# Reviewing a nanobody against a head decoration protein

This site on a head decoration protein from Eubacteriales offers few large hydrophobic side chains to grip. It consists mostly of loops rich in small, polar and acidic residues, so a binder must compete with water for much of the surface. All structures and outcomes here are computed predictions, not experimental measurements.

Target sequence: MSKRLDENLGTVGYDGLIVTNEPVADVVTVTLAASQGVLARGTVITGTAGGEMSAAAAALAATKAVYILADETDTGTGAAVTATAYRTGHFARNKLSTDGSYTLVAADEEIMRNAGILLSDALDY

Starting nanobody: QVQLVESGGGLVQAGGSLRLSCAASGRTSRTAAMGWFRQAQGKEREFVATIFGWSKSTYYTNSVKGRFTISRDDATNTVYLQMNSLKPEDTAIYYCAAAERNYKDKPDDEDAYDYWGQGTQVTVSS

Backbone model:
């Protein structure tokens, strides 16, 4: 029997990042710039569309792509690395990360919402 | 594993300057941030400053803003703390620290840092 019969895309609870299965957390492959350390699952990454993504370190720009990193990724040195990211979905606000220096604000959440990335508070109890 | 070695500590008169260095070796690609903490005798270790590897964003505790500057030389994997206008209350052991992972908005939390140096003494005489 395949494990796929037991999986539930977008469900609450595994690590709490995905709140609901609507909208679907649409998965894509992205390129991450090197030398960012180990980026955690749930990192907000941004960059020029088709280019290398970096963990958000300042206010998001409406002209840039934005994704949520799906898997913890060691960005290594020298060469950019490929990674899996969500381009849409419904995520818990308190499970997101930036580069560690920046805190997302309401304007950033609007840019993310326009890109199909919805945020809400997760229940912590 | 990342090894951190501090240097540049010493005795200096109030109003003087020192530059601390922290050389990283080993798997230095696994450092999302590097920074400095300090511990005065009889006190808890406190955050001083952090620099992030990609963005080069910097964070400082309030008591050192305008006097201390953190910088990073990627070619040598070395982080510096330039300490100007030193005061007796800056006397402490200064520790270099490095974080492997980006932690959500807590650069001043010791638990975010995975690697620590052995420390270097800074003593500011009046």
């Amino acid at each position: 029997m395949s494990k796929r019969l037991d999986e539930n895309l977008g469900t609450v609870g595994y690590d709490g990042l995905i709140v609901t299965n609507e909208p679907v957390a649409d998965v894509v492959t992205v390129t991450l710039a090197a030398s960012q350390g180990v980026l955690a699952r749930g990192t907000v990454i941004t960059g020029t569309a088709g280019g290398e993504m970096s963990a958000a370190a300042a206010a998001l720009a409406a002209t840039k792509a934005v994704y949520i990193l799906a898997d913890e990724t060691d960005t290594g040195t020298g060469a950019a690395v490929t990674a899996t990211a969500y381009r849409t979905g419904h995520f818990a606000r308190n499970k997101l990360s930036t580069d560690g220096s920046y805190t997302l604000v309401a304007a950033d959440e609007e840019i993310m919402r326009n890109a199909g990335i919805l945020l809400s508070d997760a229940l912590d109890y | 594993q990342v090894q951190l070695v501090e240097s540049g500590g010493g005795l200096v008169q109030a109003g003087g300057s020192l530059r601390l260095s922290c050389a990283a070796s080993g798997r230095t690609s696994r450092t999302a941030a590097m920074g400095w903490f300090r511990q005065a005798q009889g006190k808890e270790r406190e955050f001083v400053a952090t620099i992030f590897g990609w963005s080069k964003s910097t964070y400082y505790t309030n008591s050192v803003k305008g006097r201390f500057t953190i910088s990073r030389d990627d070619a040598t994997n070395t982080v510096y703390l330039q300490m100007n206008s030193l005061k007796p209350e800056d006397t402490a052991i200064y520790y270099c620290a490095a974080a492997e992972r980006n932690y959500k908005d807590k650069p001043d939390d010791e638990d975010a840092y995975d690697y620590w140096g052995q420390g270097t003494q800074v003593t500011v005489s009046s």

Numbering is sequential along each chain, with no antibody scheme. Every substitution is made in the binder, and target residues are labelled as such. Each variant is built from the running best and compared with it.

## Ser29 to His, Lys104 to Gln

With Ser29 to His in CDR1 and Lys104 to Gln in CDR3, predicted affinity is lower, and the starting design stays. Ser29 rests against target Gly76 and Thr77, while Lys104 hydrogen-bonds to the backbone of target Arg93 and Asn94. The variant cannot be placed reliably, so either substitution may be responsible.

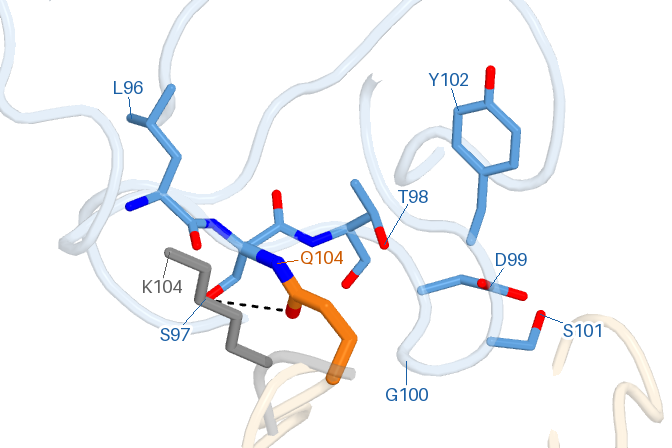
Lys104 to Gln near target residues Leu96 through Tyr102, with the old side chain gray, the new one orange and the target blue. These views use one predicted model apiece and draw its polar contacts as dashes; some don't hold up in repeat predictions, and the text doesn't count them.

## Trp54 to Tyr, Glu100 to Ser

Trp54 to Tyr in CDR2 and Glu100 to Ser in CDR3 raise predicted affinity, and both carry forward. Tyrosine, like tryptophan, lies against target Ala33, Gln36 and Ser54. Position 100 keeps its main-chain hydrogen bond to target Val38. These unchanged contacts do not explain the gain.

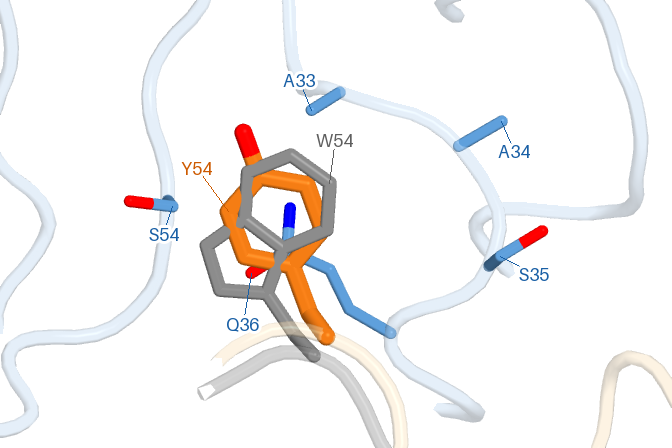
Trp54 to Tyr beside target Ala33, Gln36 and Ser54.

## Ala32 to His, Phe52 to Tyr

The variant with Ala32 to His in CDR1 and Phe52 to Tyr in CDR2 is expected to be a stronger binder and becomes the running best. Where alanine only grazes the target, His32 packs against target Asp99 and hydrogen-bonds to its backbone and that of target Gln36. Tyr52 keeps the ring's contacts with target Asp99, Gly100 and Ser101 and adds a hydrogen bond to that glycine's backbone. Either may help by satisfying exposed peptide groups.

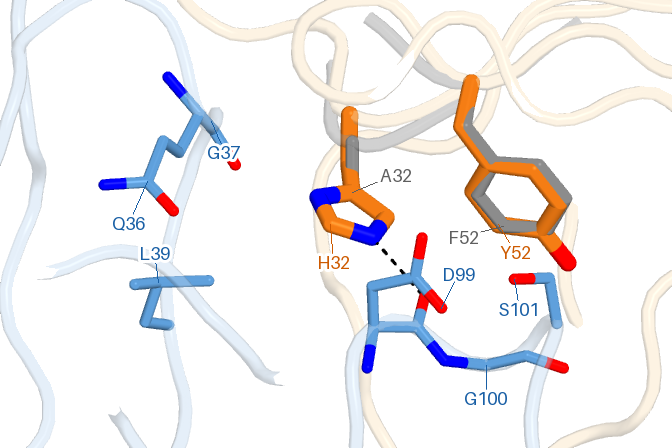
Phe52 to Tyr and Ala32 to His with target Gln36, Asp99 and Gly100.

## Tyr54 to Ile, Ser55 to Glu

Tyr54 to Ile with Ser55 to Glu, both in CDR2, is far inferior by the score and is dropped. No dependable complex emerges. Isoleucine removes the ring lying on target Ala33 and Gln36, and glutamate may repel target Asp99, the hydrogen-bond partner of Ser55.

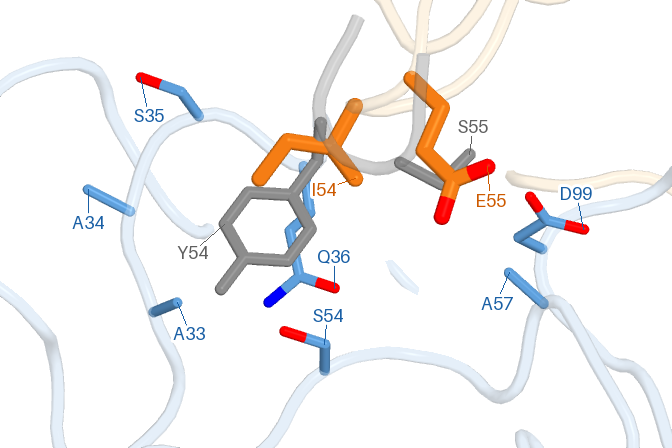
Tyr54 to Ile and Ser55 to Glu near target Ala33, Gln36 and Asp99.

## Tyr52 to Val, Tyr54 to His

Predicted affinity is lower with Tyr52 to Val and Tyr54 to His, so both tyrosines stay. Val52 reaches only target Gly100 and loses the hydrogen bond, while His54 merely brushes the surface. A new contact between binder Arg30 and target Val38 apparently cannot offset the lost packing.

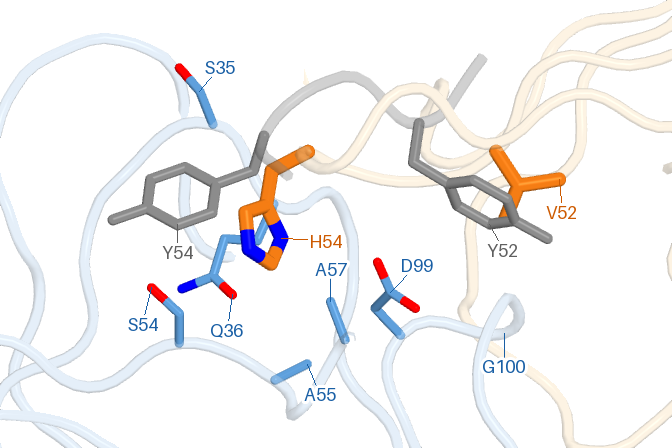
Tyr54 to His and Tyr52 to Val near target Gln36, Ser54 and Gly100.

## Tyr54 to Ile, Asn102 to Leu

Tyr54 to Ile with Asn102 to Leu is expected to give a much weaker binder and is set aside, its placement unresolved. In CDR3, Asn102 packs against target Leu39 and Asp99 and hydrogen-bonds to target Thr43 and the backbone of target Ala40 and Thr98. Leucine is similar in size but has no polar side-chain groups, a loss that may compound the missing ring at position 54.

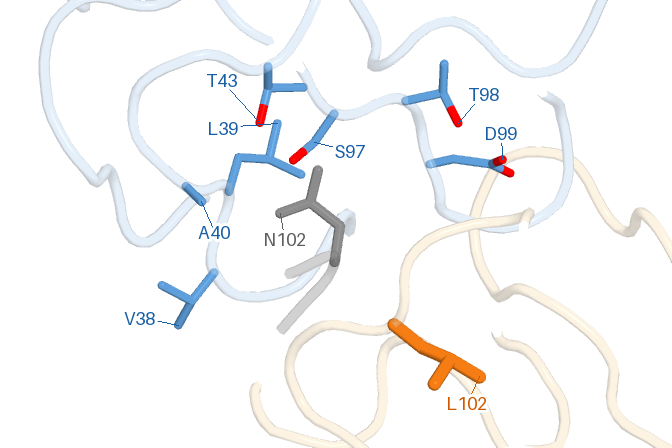
Asn102 to Leu, overlaid on the earlier pose, with target Ala40, Thr43 and Thr98.

## Tyr54 to Val, Ser55 to Asp

Tyr54 to Val and Ser55 to Asp lower predicted affinity sharply, and neither is kept. The binding geometry is uncertain, but the pair again removes the ring and puts an acid where serine bonds to target Asp99. Lost packing and charge repulsion are both plausible causes.

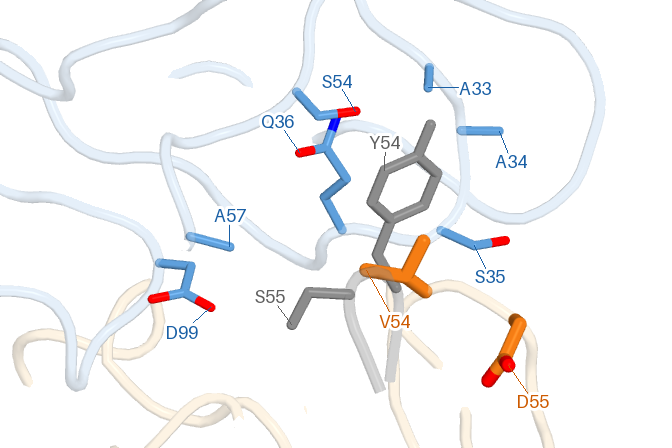
Tyr54 to Val and Ser55 to Asp beside target Ala33, Gln36 and Asp99.

## Ser29 to Pro, Asn102 to Ser

Ser29 to Pro with Asn102 to Ser is far inferior by the score and is discarded, with no trustworthy structure. Proline may distort CDR1 where Ser29 meets target Thr77. Serine at 102 is polar but probably too short to bridge asparagine's partners.

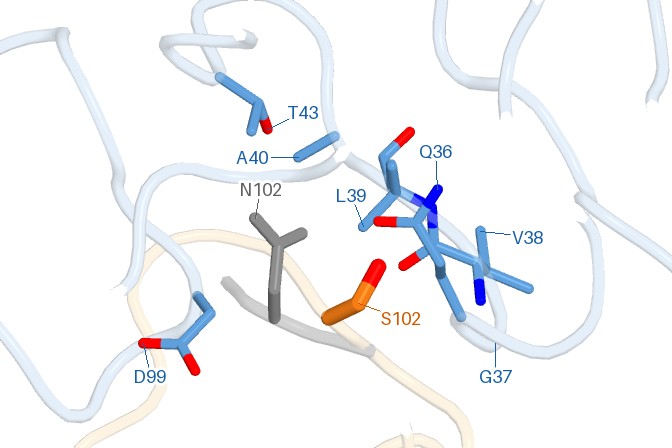
Asn102 to Ser, overlaid on the earlier pose, near target Ala40, Thr43 and Asp99.

## Tyr54 to His, Ser57 to Leu, Arg101 to Asp

Combining Tyr54 to His, Ser57 to Leu and Arg101 to Asp gives much lower predicted affinity, and the running best stands. In CDR3, Arg101 lies against target Val38 and forms a salt bridge with target Glu72, which aspartate would likely repel. The Tyr54 ring also changes, and leucine adds bulk where Ser57 skims target Ser101. No clear pose emerges, and these effects cannot be separated.

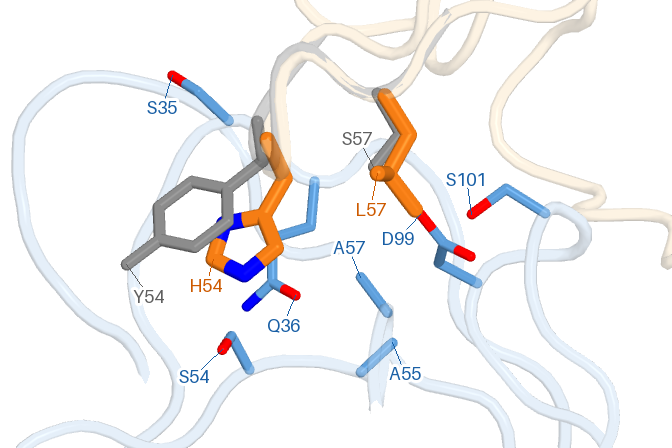
Tyr54 to His and Ser57 to Leu, overlaid on the earlier pose, with target Gln36, Asp99 and Ser101.

## Tyr59 to Leu

Tyr59 to Leu in CDR2 gives higher predicted affinity and is adopted. Although Tyr59 contacts target Ser101 in the starting design, by now it has no stable partner, and leucine finds none either. Binder Ser57 gains a hydrogen bond to target Ser101, suggesting an indirect benefit through loop positioning.

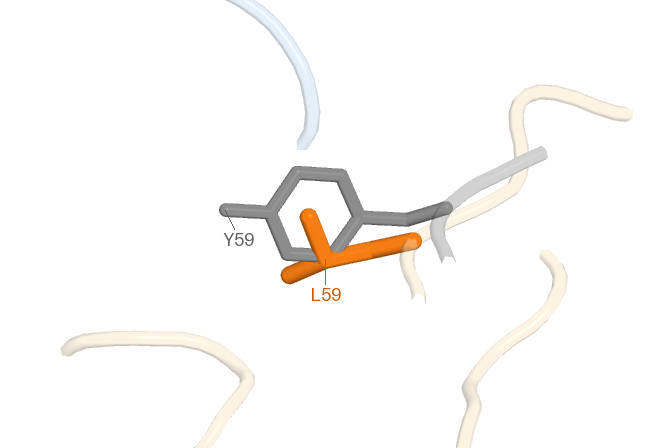
Tyr59 to Leu, with no target residue close enough to draw.

## Ser57 to Glu, Asn102 to Thr, Pro107 to Arg

The variant with Ser57 to Glu, Asn102 to Thr and Pro107 to Arg is expected to be a much weaker binder and is not retained. Its contacts are unresolved. Threonine probably cannot reproduce the Asn102 network, glutamate may break the bond to target Ser101, and arginine replaces a CDR3 proline that lightly touches target Gly100.

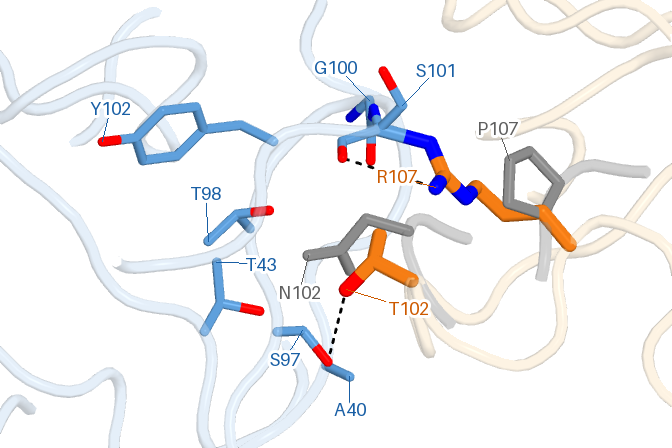
Asn102 to Thr and Pro107 to Arg near target Ala40, Thr43 and Gly100.

## Ala33 to Ser, Gly53 to Phe

Ala33 to Ser in CDR1 with Gly53 to Phe in CDR2 is superior by the score, and both carry forward. Neither position holds a lasting target contact before or after. Elsewhere, Arg30 gains packing against target Asp74 and Leu59 against target Ser101, while Ser29 loses target Gly76. The loops may be settling differently.

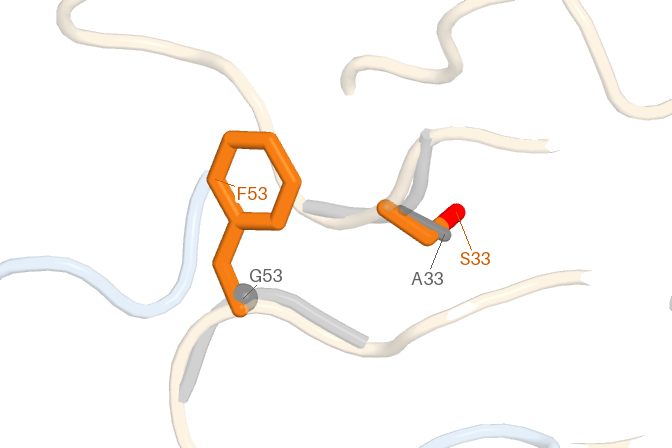
Gly53 to Phe and Ala33 to Ser, with no target residue within drawing range.

## Tyr54 to Arg, Asn102 to Tyr

With Tyr54 to Arg and Asn102 to Tyr, predicted affinity is far lower, and the pair is dropped. The complex is poorly defined. Tyrosine is probably too large for asparagine's place by target Leu39 and Thr43, and flexible, charged arginine may be a poor replacement for the ring at 54.

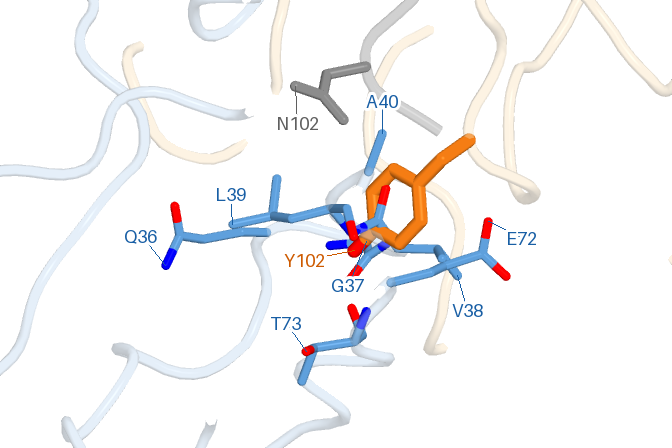
Asn102 to Tyr, overlaid on the earlier pose, near target Val38, Leu39 and Glu72.

## Ser100 to Asn, Arg101 to Tyr

Ser100 to Asn with Arg101 to Tyr is far inferior by the score, leaving the running best unchanged. No reliable arrangement is found. Because position 100 binds target Val38 through its main chain, losing the salt bridge from Arg101 to target Glu72 seems the likelier cause.

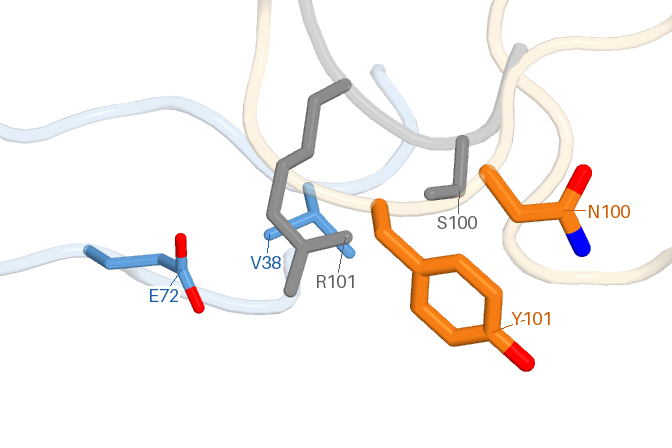
Arg101 to Tyr and Ser100 to Asn, overlaid on the earlier pose, with target Val38 and Glu72.

## Thr31 to Gln, Ser100 to Glu, Asp105 to Ser

Thr31 to Gln, Ser100 to Glu and Asp105 to Ser together raise predicted affinity and enter the running best. In CDR1, a glancing contact from Thr31 becomes a main-chain hydrogen bond between Gln31 and target Gly37. Position 100 regains its original glutamate and keeps its bond to target Val38, while neither residue at 105 engages the target steadily. The new bond may contribute, but no substitution is isolated.

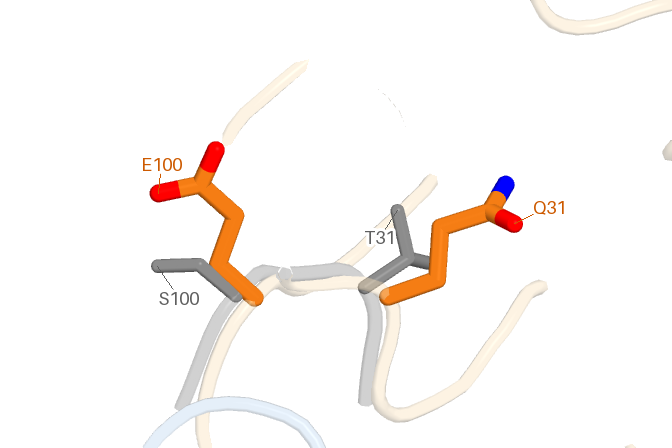
Thr31 to Gln and Ser100 to Glu, with no target residue near enough to show.

## Tyr52 to Pro, Ser55 to Thr

Tyr52 to Pro with Ser55 to Thr is expected to make a far weaker binder and is set aside. Its position on the target is uncertain. Proline removes the ring and hydroxyl facing target Gly100 and may bend CDR2, while threonine's methyl group could crowd the bond to target Asp99.

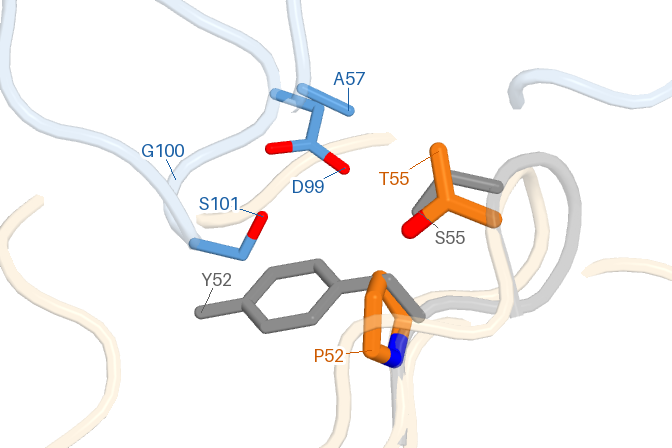
Tyr52 to Pro and Ser55 to Thr, overlaid on the earlier pose, with target Asp99, Gly100 and Ser101.

## Glu100 to Met, Asn102 to Ile

Glu100 to Met and Asn102 to Ile give much lower predicted affinity, and neither is kept. The variant has no settled pose. Methionine could in principle keep the main-chain bond to target Val38, so suspicion falls on the lost asparagine bonds to target Ala40, Thr43 and Thr98.

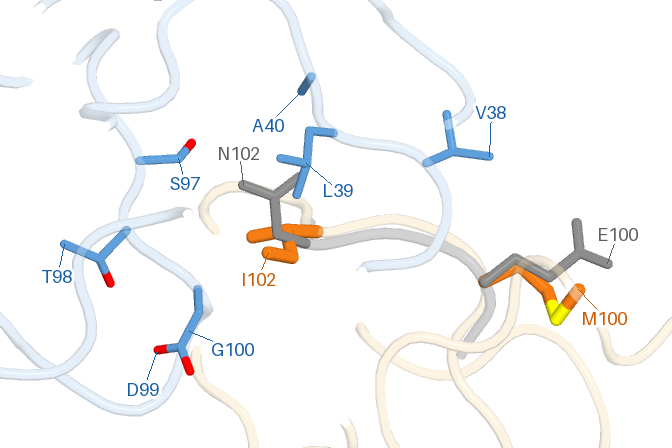
Asn102 to Ile and Glu100 to Met, overlaid on the earlier pose, near target Val38, Ala40 and Thr98.

## The resulting design and what the target wants

The overall best has a confidently modelled interface and is expected to be a far stronger binder than the start. It carries Thr31 to Gln, Ala32 to His, Ala33 to Ser, Phe52 to Tyr, Gly53 to Phe, Trp54 to Tyr, Tyr59 to Leu and Asp105 to Ser.

Final nanobody: QVQLVESGGGLVQAGGSLRLSCAASGRTSRQHSMGWFRQAQGKEREFVATIYFYSKSTLYTNSVKGRFTISRDDATNTVYLQMNSLKPEDTAIYYCAAAERNYKSKPDDEDAYDYWGQGTQVTVSS

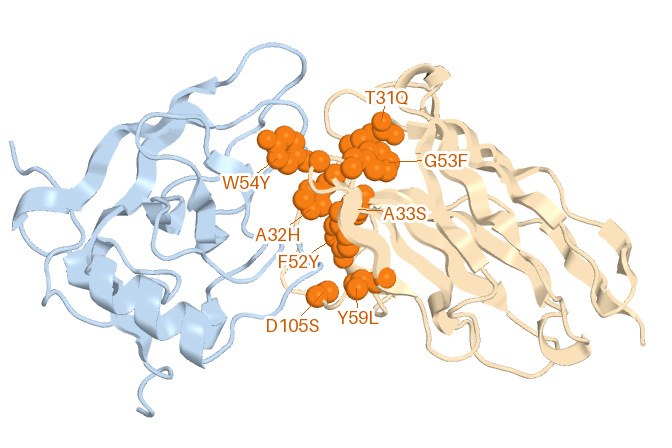
The whole final complex, with the target pale blue, the binder pale orange and side chains that differ from the start as orange spheres.

The predictions favor a binder that hydrogen-bonds to the target's exposed loop backbone, as Gln31, His32, Tyr52, Glu100, Asn102 and Lys104 do. Positions 31 and 100 use their main chains, and both serine and glutamate at 100 appear in improved variants. The favored designs also keep a large aromatic ring at 54, small hydroxyl side chains at 55 and 57, and arginines at 30 and 101 opposite target Asp74 and Glu72. Positions beside the interface, such as 59, can apparently help indirectly.

The predictions disfavor replacing Asn102 or Arg101, putting nonaromatic residues at 52 or 54, using histidine at 54, and placing an acid at 55 near target Asp99. Each of these warnings rests on combined substitutions, so it describes a recurring pattern and not an isolated effect.